# Antibody Fv variants against a SWIM-type domain-containing protein

The target is a SWIM-type domain-containing protein from Caudoviricetes.

Target sequence: MMQHSTDYNSTYGALGMGDRFQTTQHGKVVTVAWTEGSVDGSLTYVREADGTLATVPTYGRVHVTERAPRCGCGRRFENCEHECEWPEELEDLFMV

Starting heavy (HC) and light (LC) variable domains, each numbered sequentially: VH: EVQLQESGPSLVKPSQTLSLTCSVTGDSVTQNLWSWIRKFPGNKLEYMGYIIFDGNTNYHPSLKSRISITRDTSKNQYYLQLNSVTTEDTATYYCASDNGLVWGAGTTVTVSS VL: DIVLTQSPATLSVTPGDSVSLSCRASQSVGRNLHWYQQKSHESPRLLIKYARKRLSGIPSRFSGSGSGTDFTLSINSVETEDFGMYFCQQIGSSNKTFGGGTKLEIK

All structures and binding outcomes here are computed predictions, not measurements.

## 1. HC I52->Y

HC I52, in CDR-H2, rests against target Y45. With tyrosine here, the variant is a far better predicted binder and becomes the best design so far. The ring keeps the Y45 contact and also packs against and hydrogen-bonds to target E36, while HC F53 and D54 join in on Y45. Tyrosine probably suits this spot by offering a ring to an aromatic neighbor and a hydroxyl to an acidic one.

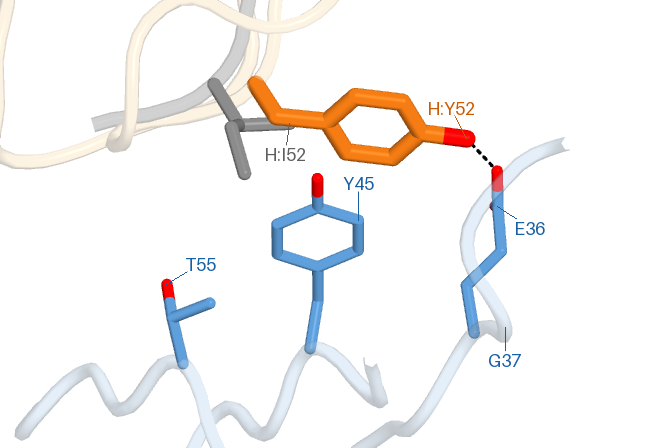
HC I52->Y near target E36, G37, Y45 and T55, with the old side chain gray, the new one orange and target residues blue. Only one of the repeated predictions is pictured each time, with dashes for its possible hydrogen bonds; the discussion ignores those that don't recur across predictions.

## 2. HC Y52->Q + LC N32->S

HC Y52 bridges target E36 and Y45, and LC N32 (CDR-L1) hydrogen-bonds to target N79 and the E78 backbone. The pair brings a large predicted loss, with no reliable binding geometry. Glutamine lacks the ring and serine has less reach, so either could be responsible.

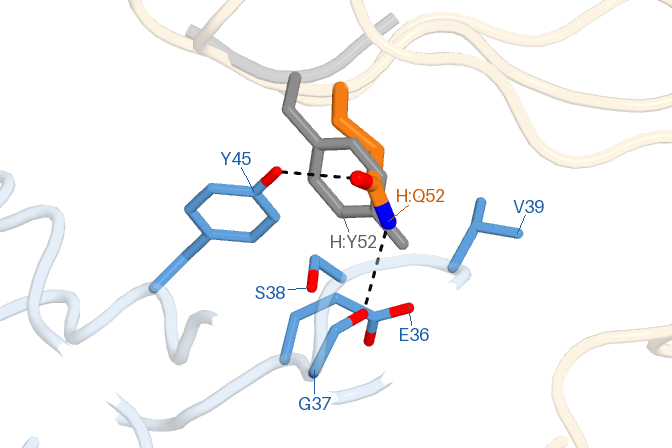
HC Y52->Q beside target E36, V39 and Y45.

## 3. HC Y52->K + LC Y50->L

HC Y52, the partner of target E36 and Y45, changes together with LC Y50 (CDR-L2), which lies against target M17, E78, W86 and F94. Binding is predicted to be severely impaired, and the placement of the Fv becomes uncertain. Lysine could pair with E36 but would probably replace the ring's packing poorly, although the two swaps are not separated here.

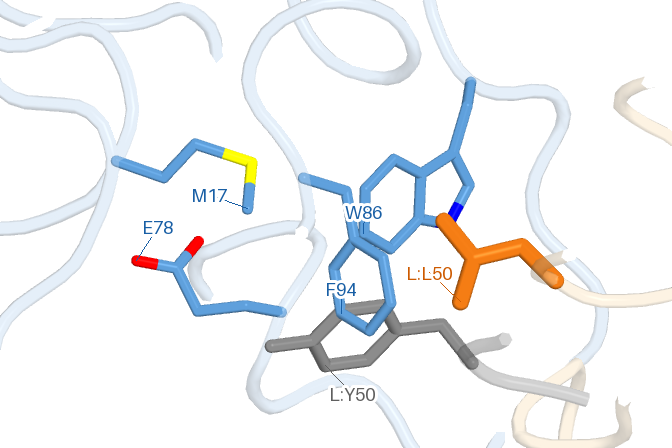
LC Y50->L with target M17, E78, W86 and F94.

## 4. HC L33->F + LC R31->T

HC L33 (CDR-H1) touches target W34. LC R31 (CDR-L1) hydrogen-bonds to the target backbone at E78, H82 and C84. This variant is a much poorer predicted binder, without a trustworthy model of the complex. Threonine may be too short to span that loop, or phenylalanine may crowd W34.

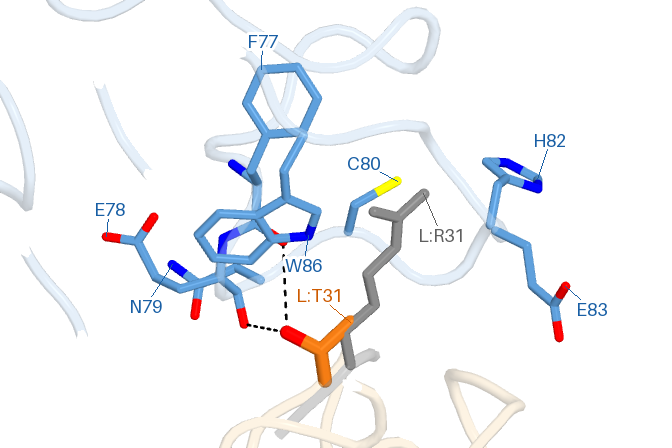
LC R31->T near target F77, E78, C80, H82 and W86.

## 5. LC Y50->L

This swap alone replaces the CDR-L2 tyrosine that contacts target M17, E78, W86 and F94. The result is a predicted loss, milder than in variant 3. Leucine keeps W86 and F94 but misses M17 and E78, so it may take up room while giving less contact in return. The comparison also suggests that HC Y52->K contributed to the earlier loss.

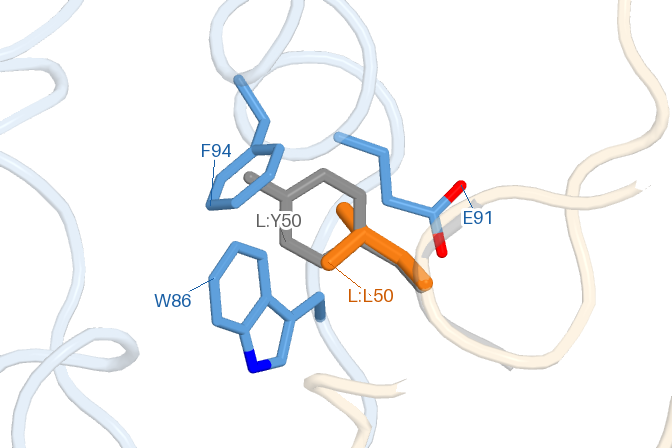
LC Y50->L near target W86, E91 and F94, with the old binder laid onto the new pose.

## 6. HC T30->V + LC Y50->I

HC T30 (CDR-H1) only grazes target L53, whereas LC Y50 spreads across target M17, E78, W86 and F94. Together the swaps are predicted to impair binding. Valine remains peripheral. Isoleucine, like leucine, retains just W86 and F94, and LC R31 loses its hold on target E78. The resemblance to variant 5 points to the LC swap without proving it.

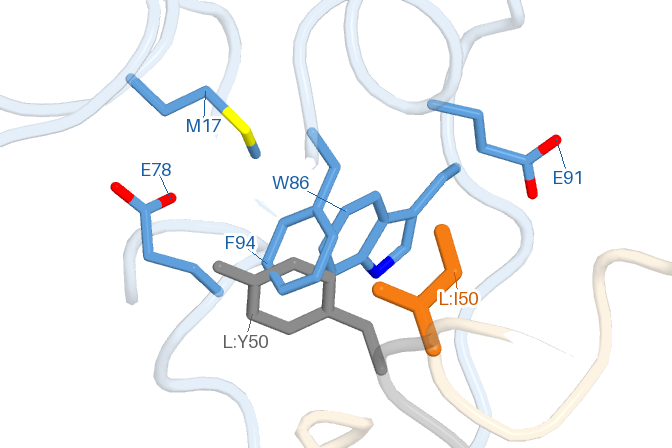
LC Y50->I among target M17, E78, W86, E91 and F94.

## 7. HC F53->L + LC R52->K

HC F53 (CDR-H2) sits against target Y45, L53 and A54, and LC R52 (CDR-L2) forms a salt bridge with target E83. The variant is a poorer predicted binder. Lysine preserves the salt bridge, but leucine reaches only L53, making reduced hydrophobic coverage the likelier cause.

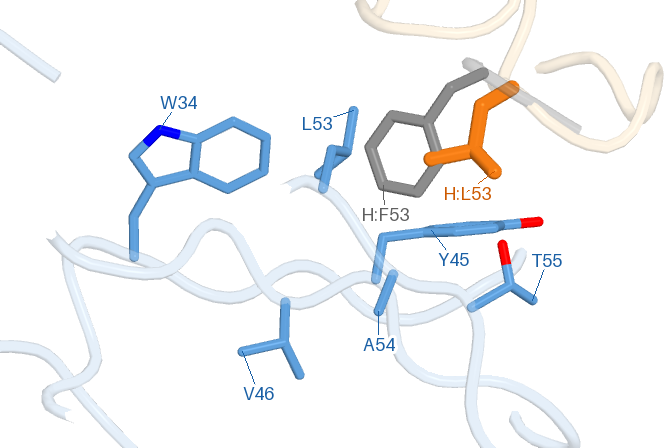
HC F53->L facing target W34, Y45, L53 and A54.

## 8. LC S28->G

LC S28, in CDR-L1, hydrogen-bonds to target E81. Predicted binding is essentially unchanged, and the swap is not retained. Glycine gives up the bond and hardly meets E81, suggesting that this polar contact adds little over solvation by water.

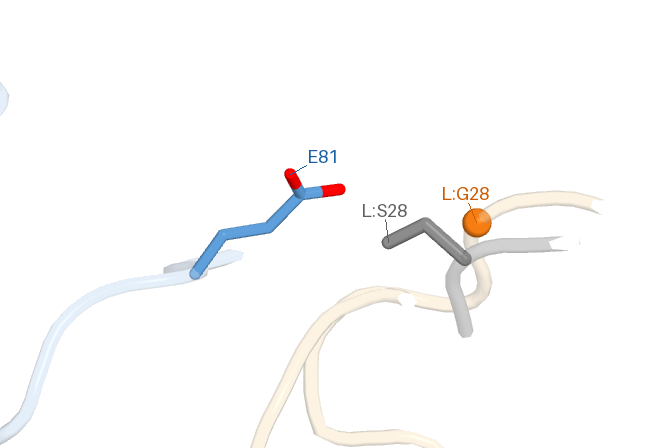
LC S28->G next to target E81.

## 9. LC G30->I

LC G30, in CDR-L1, skims the target loop from E78 to E81. Isoleucine here gives a predicted loss. It packs against target N79, C80 and E81, but neighboring LC R31 shifts toward C80 and loses its backbone pairing with E78. The added bulk seems to disturb the fit between the loops.

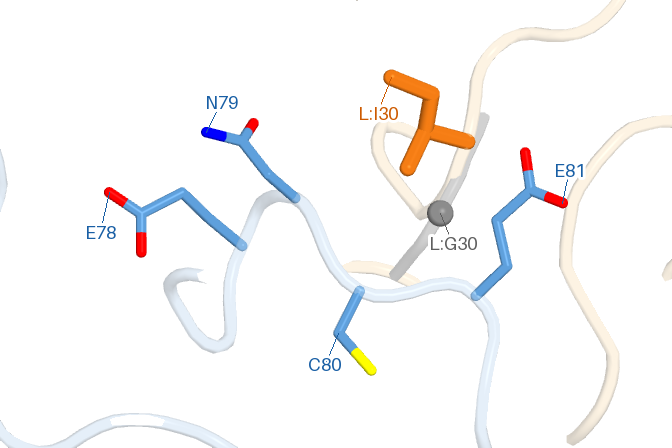
LC G30->I alongside target E78, N79, C80 and E81.

## 10. HC N99->F + LC K53->V

HC N99 (CDR-H3) makes only glancing contact with target V96. LC K53 (CDR-L2) lies against target F94 and forms a salt bridge with target E91. The combination is predicted to improve binding, and both swaps enter the best design so far.

Phenylalanine packs against target W34 and V96, while valine trades the salt bridge for packing on target W86 and E91. HC L101 and LC H34 also close in on V96, and HC D98 now pairs with target R47. Better burial of hydrophobic surface is a plausible reason, though neither swap is tested alone.

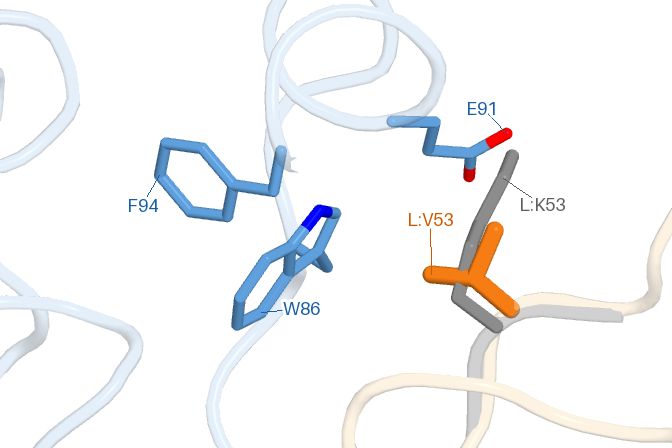
LC K53->V near target W86, E91 and F94.

## 11. HC D54->G + LC R31->P

HC D54 (CDR-H2) hydrogen-bonds to target Y45 and touches target T55. LC R31 binds the target backbone at E78, H82 and C84 and leans on W86. A large predicted loss follows, and no dependable complex emerges. Glycine removes the side chain facing Y45, and proline has neither arginine's reach nor a backbone NH, so both contact patches may suffer.

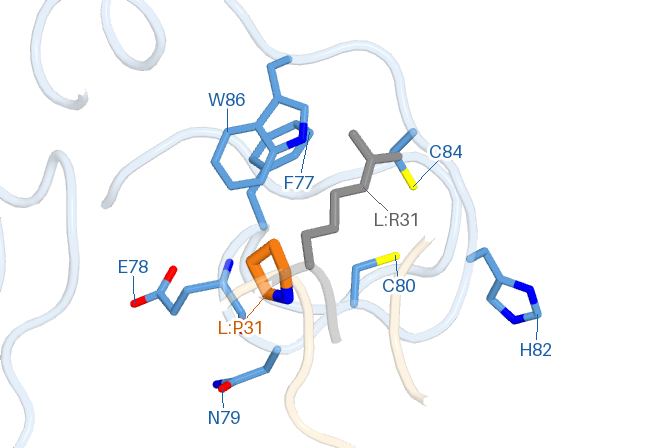
LC R31->P with target E78, H82, C84 and W86.

## 12. LC S94->K

LC S94, in CDR-L3, has no persistent contact with the target. Lysine leaves predicted binding about level and is not carried forward. It reaches target E36 and hydrogen-bonds to the G37 backbone, while LC K49 loses its bond to the target F94 backbone. These changes may offset each other.

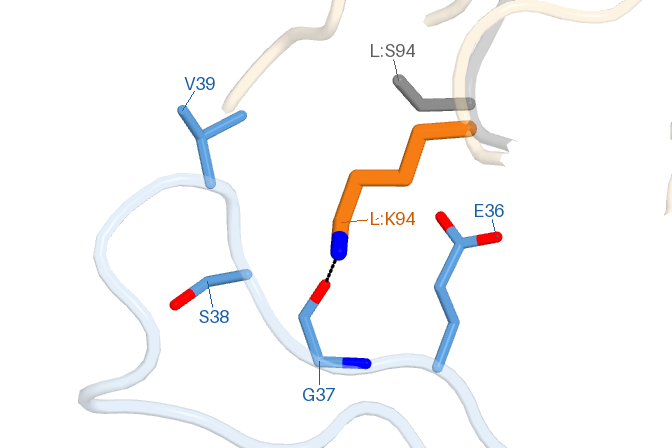
LC S94->K near target E36, G37, S38 and V39.

## 13. HC D98->M

HC D98, in CDR-H3, forms a salt bridge with target R47. The methionine variant is a far poorer predicted binder. The new side chain lies against target E36 instead, and hydrogen bonds from HC N32 to R47 and from HC Y52 to E36 disappear. The aspartate probably supports a wider polar network that a nonpolar residue cannot maintain.

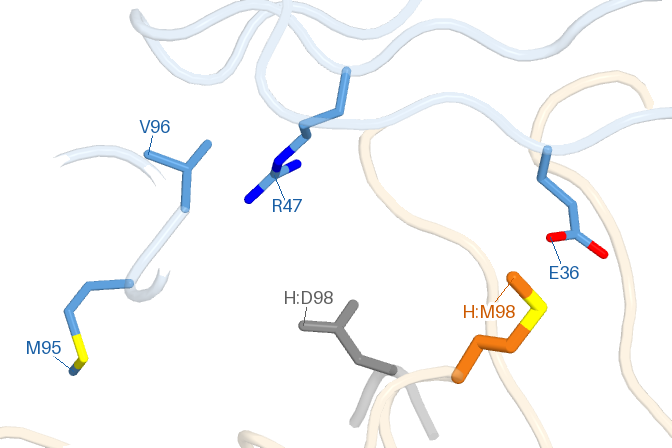
HC D98->M amid target E36, R47, M95 and V96.

## 14. HC Y52->D + LC Y50->F

HC Y52 engages target E36 and Y45. LC Y50 now contacts target M17, W86, F94 and M95, with a hydrogen bond to the M95 backbone. The swaps are predicted to impair binding sharply, leaving the binding mode unresolved. Aspartate would remove a ring and put negative charge near E36, a likely penalty, but the effect of losing the LC hydroxyl cannot be separated from it.

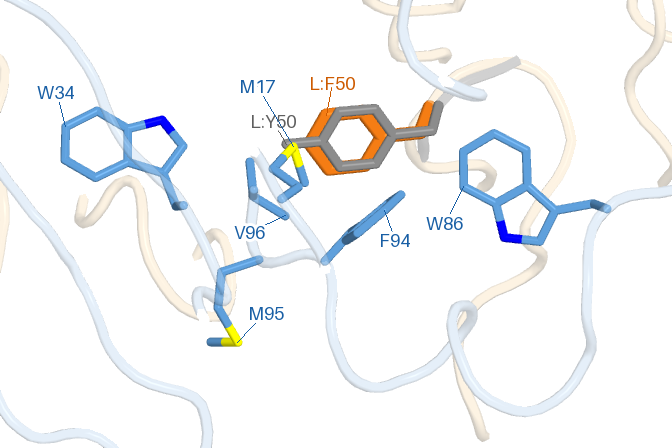
LC Y50->F near target M17, W86, F94 and M95, with the variant laid onto the earlier design's pose.

## 15. HC F53->Y

HC F53, in CDR-H2, nestles against target W34, Y45 and L53. Adding a hydroxyl produces a large predicted loss. Tyrosine hydrogen-bonds to the target backbone at V46 and A54 but leaves W34, and HC D54 slips off target T55. Satisfying the hydroxyl may pull the ring from its hydrophobic seat, though the contacts do not fully explain so large an effect.

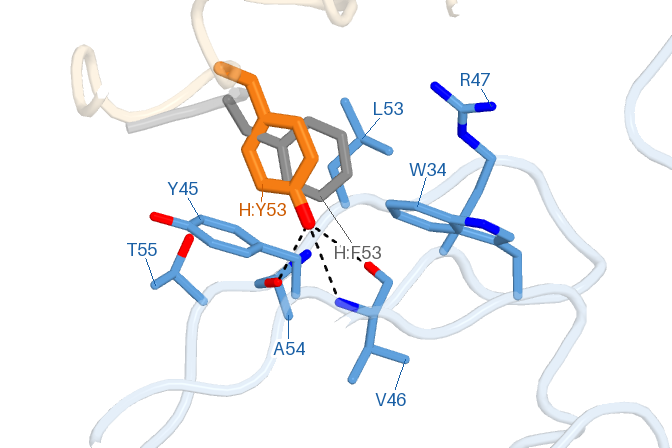
HC F53->Y among target W34, Y45, V46, L53 and A54.

## 16. LC Y50->W

LC Y50 touches target M17, W86, F94 and M95 and hydrogen-bonds to the M95 backbone. Tryptophan makes the design a poorer predicted binder. It keeps W86 and F94 and adds target E78, but loses M17 and M95, including the hydrogen bond. The larger ring may fit awkwardly in limited space.

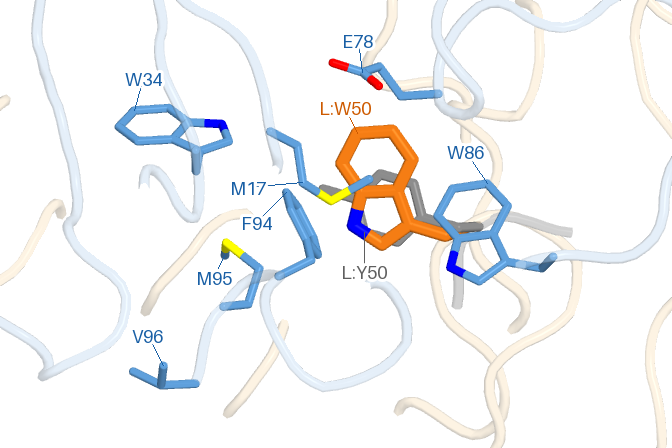
LC Y50->W with target M17, E78, W86, F94 and M95.

## 17. LC Y50->G

This swap removes the CDR-L2 side chain lying against target M17, W86, F94 and M95. The outcome is a predicted gain, and glycine is kept. It scarcely contacts F94, but its neighbors rearrange. LC R31 leaves target H82, C84 and W86 to pack on F94 and form a salt bridge with E91, and LC H34 takes over the hydrogen bond to the M95 backbone. Clearing the site probably permits a fit that leucine, isoleucine and tryptophan would still obstruct.

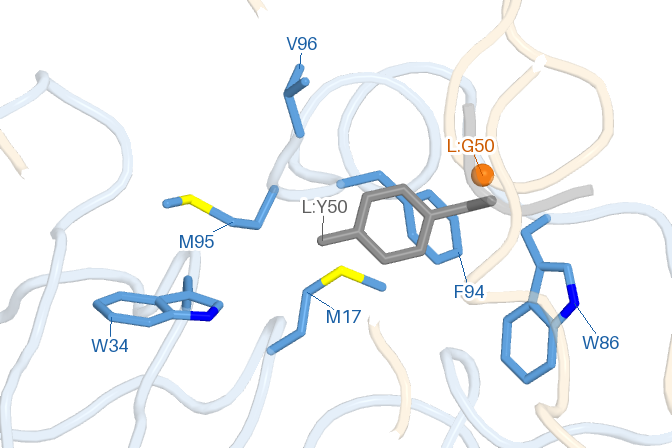
LC Y50->G near target M17, W86, F94 and M95.

## What the predictions favor

The best design overall carries HC I52->Y + HC N99->F + LC Y50->G + LC K53->V. It is a far better predicted binder than the start, with a confidently modelled interface.

Final sequences: VH: EVQLQESGPSLVKPSQTLSLTCSVTGDSVTQNLWSWIRKFPGNKLEYMGYIYFDGNTNYHPSLKSRISITRDTSKNQYYLQLNSVTTEDTATYYCASDFGLVWGAGTTVTVSS VL: DIVLTQSPATLSVTPGDSVSLSCRASQSVGRNLHWYQQKSHESPRLLIKGARVRLSGIPSRFSGSGSGTDFTLSINSVETEDFGMYFCQQIGSSNKTFGGGTKLEIK

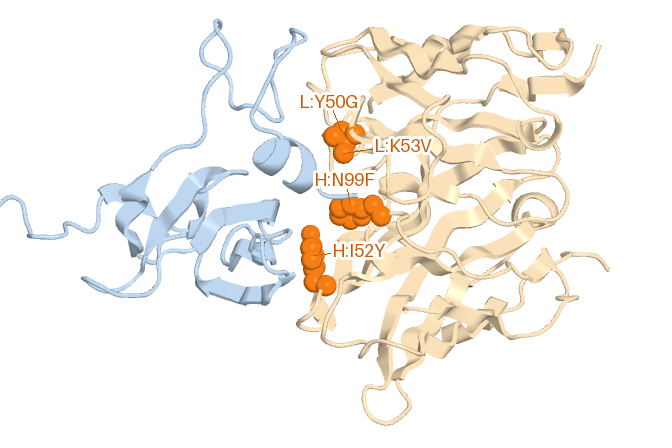
The whole final complex, with the target pale blue, the binder pale orange and the side chains that differ from the start as orange spheres.

On the target strands bearing W34, E36, Y45 and L53, the predictions favor tyrosine at HC 52, for both packing and hydrogen bonding, and phenylalanine at HC 53, without an added hydroxyl. Target R47 calls for an acidic partner at HC 98.

At the target's C-terminal end, they favor phenylalanine at HC 99 against W34, M95 and V96, together with valine at LC 53, a pair supported only jointly. Glycine is preferred at LC 50, apparently leaving room for LC R31 and H34 to engage target E91, F94 and M95. Beside the target E78 to E81 loop, glycine at LC 30 is favored over isoleucine. LC R31 appears worth keeping, although it is only ever replaced alongside another swap.

The changes to avoid are loss of the ring at HC 52 or 53, loss of charge at HC 98, added bulk at LC 30, and aliphatic or larger replacements for tyrosine at LC 50. Polar contacts from LC 28 and 94 make little predicted difference, and a new contact is expected to help only if it spares the fit of its neighbors.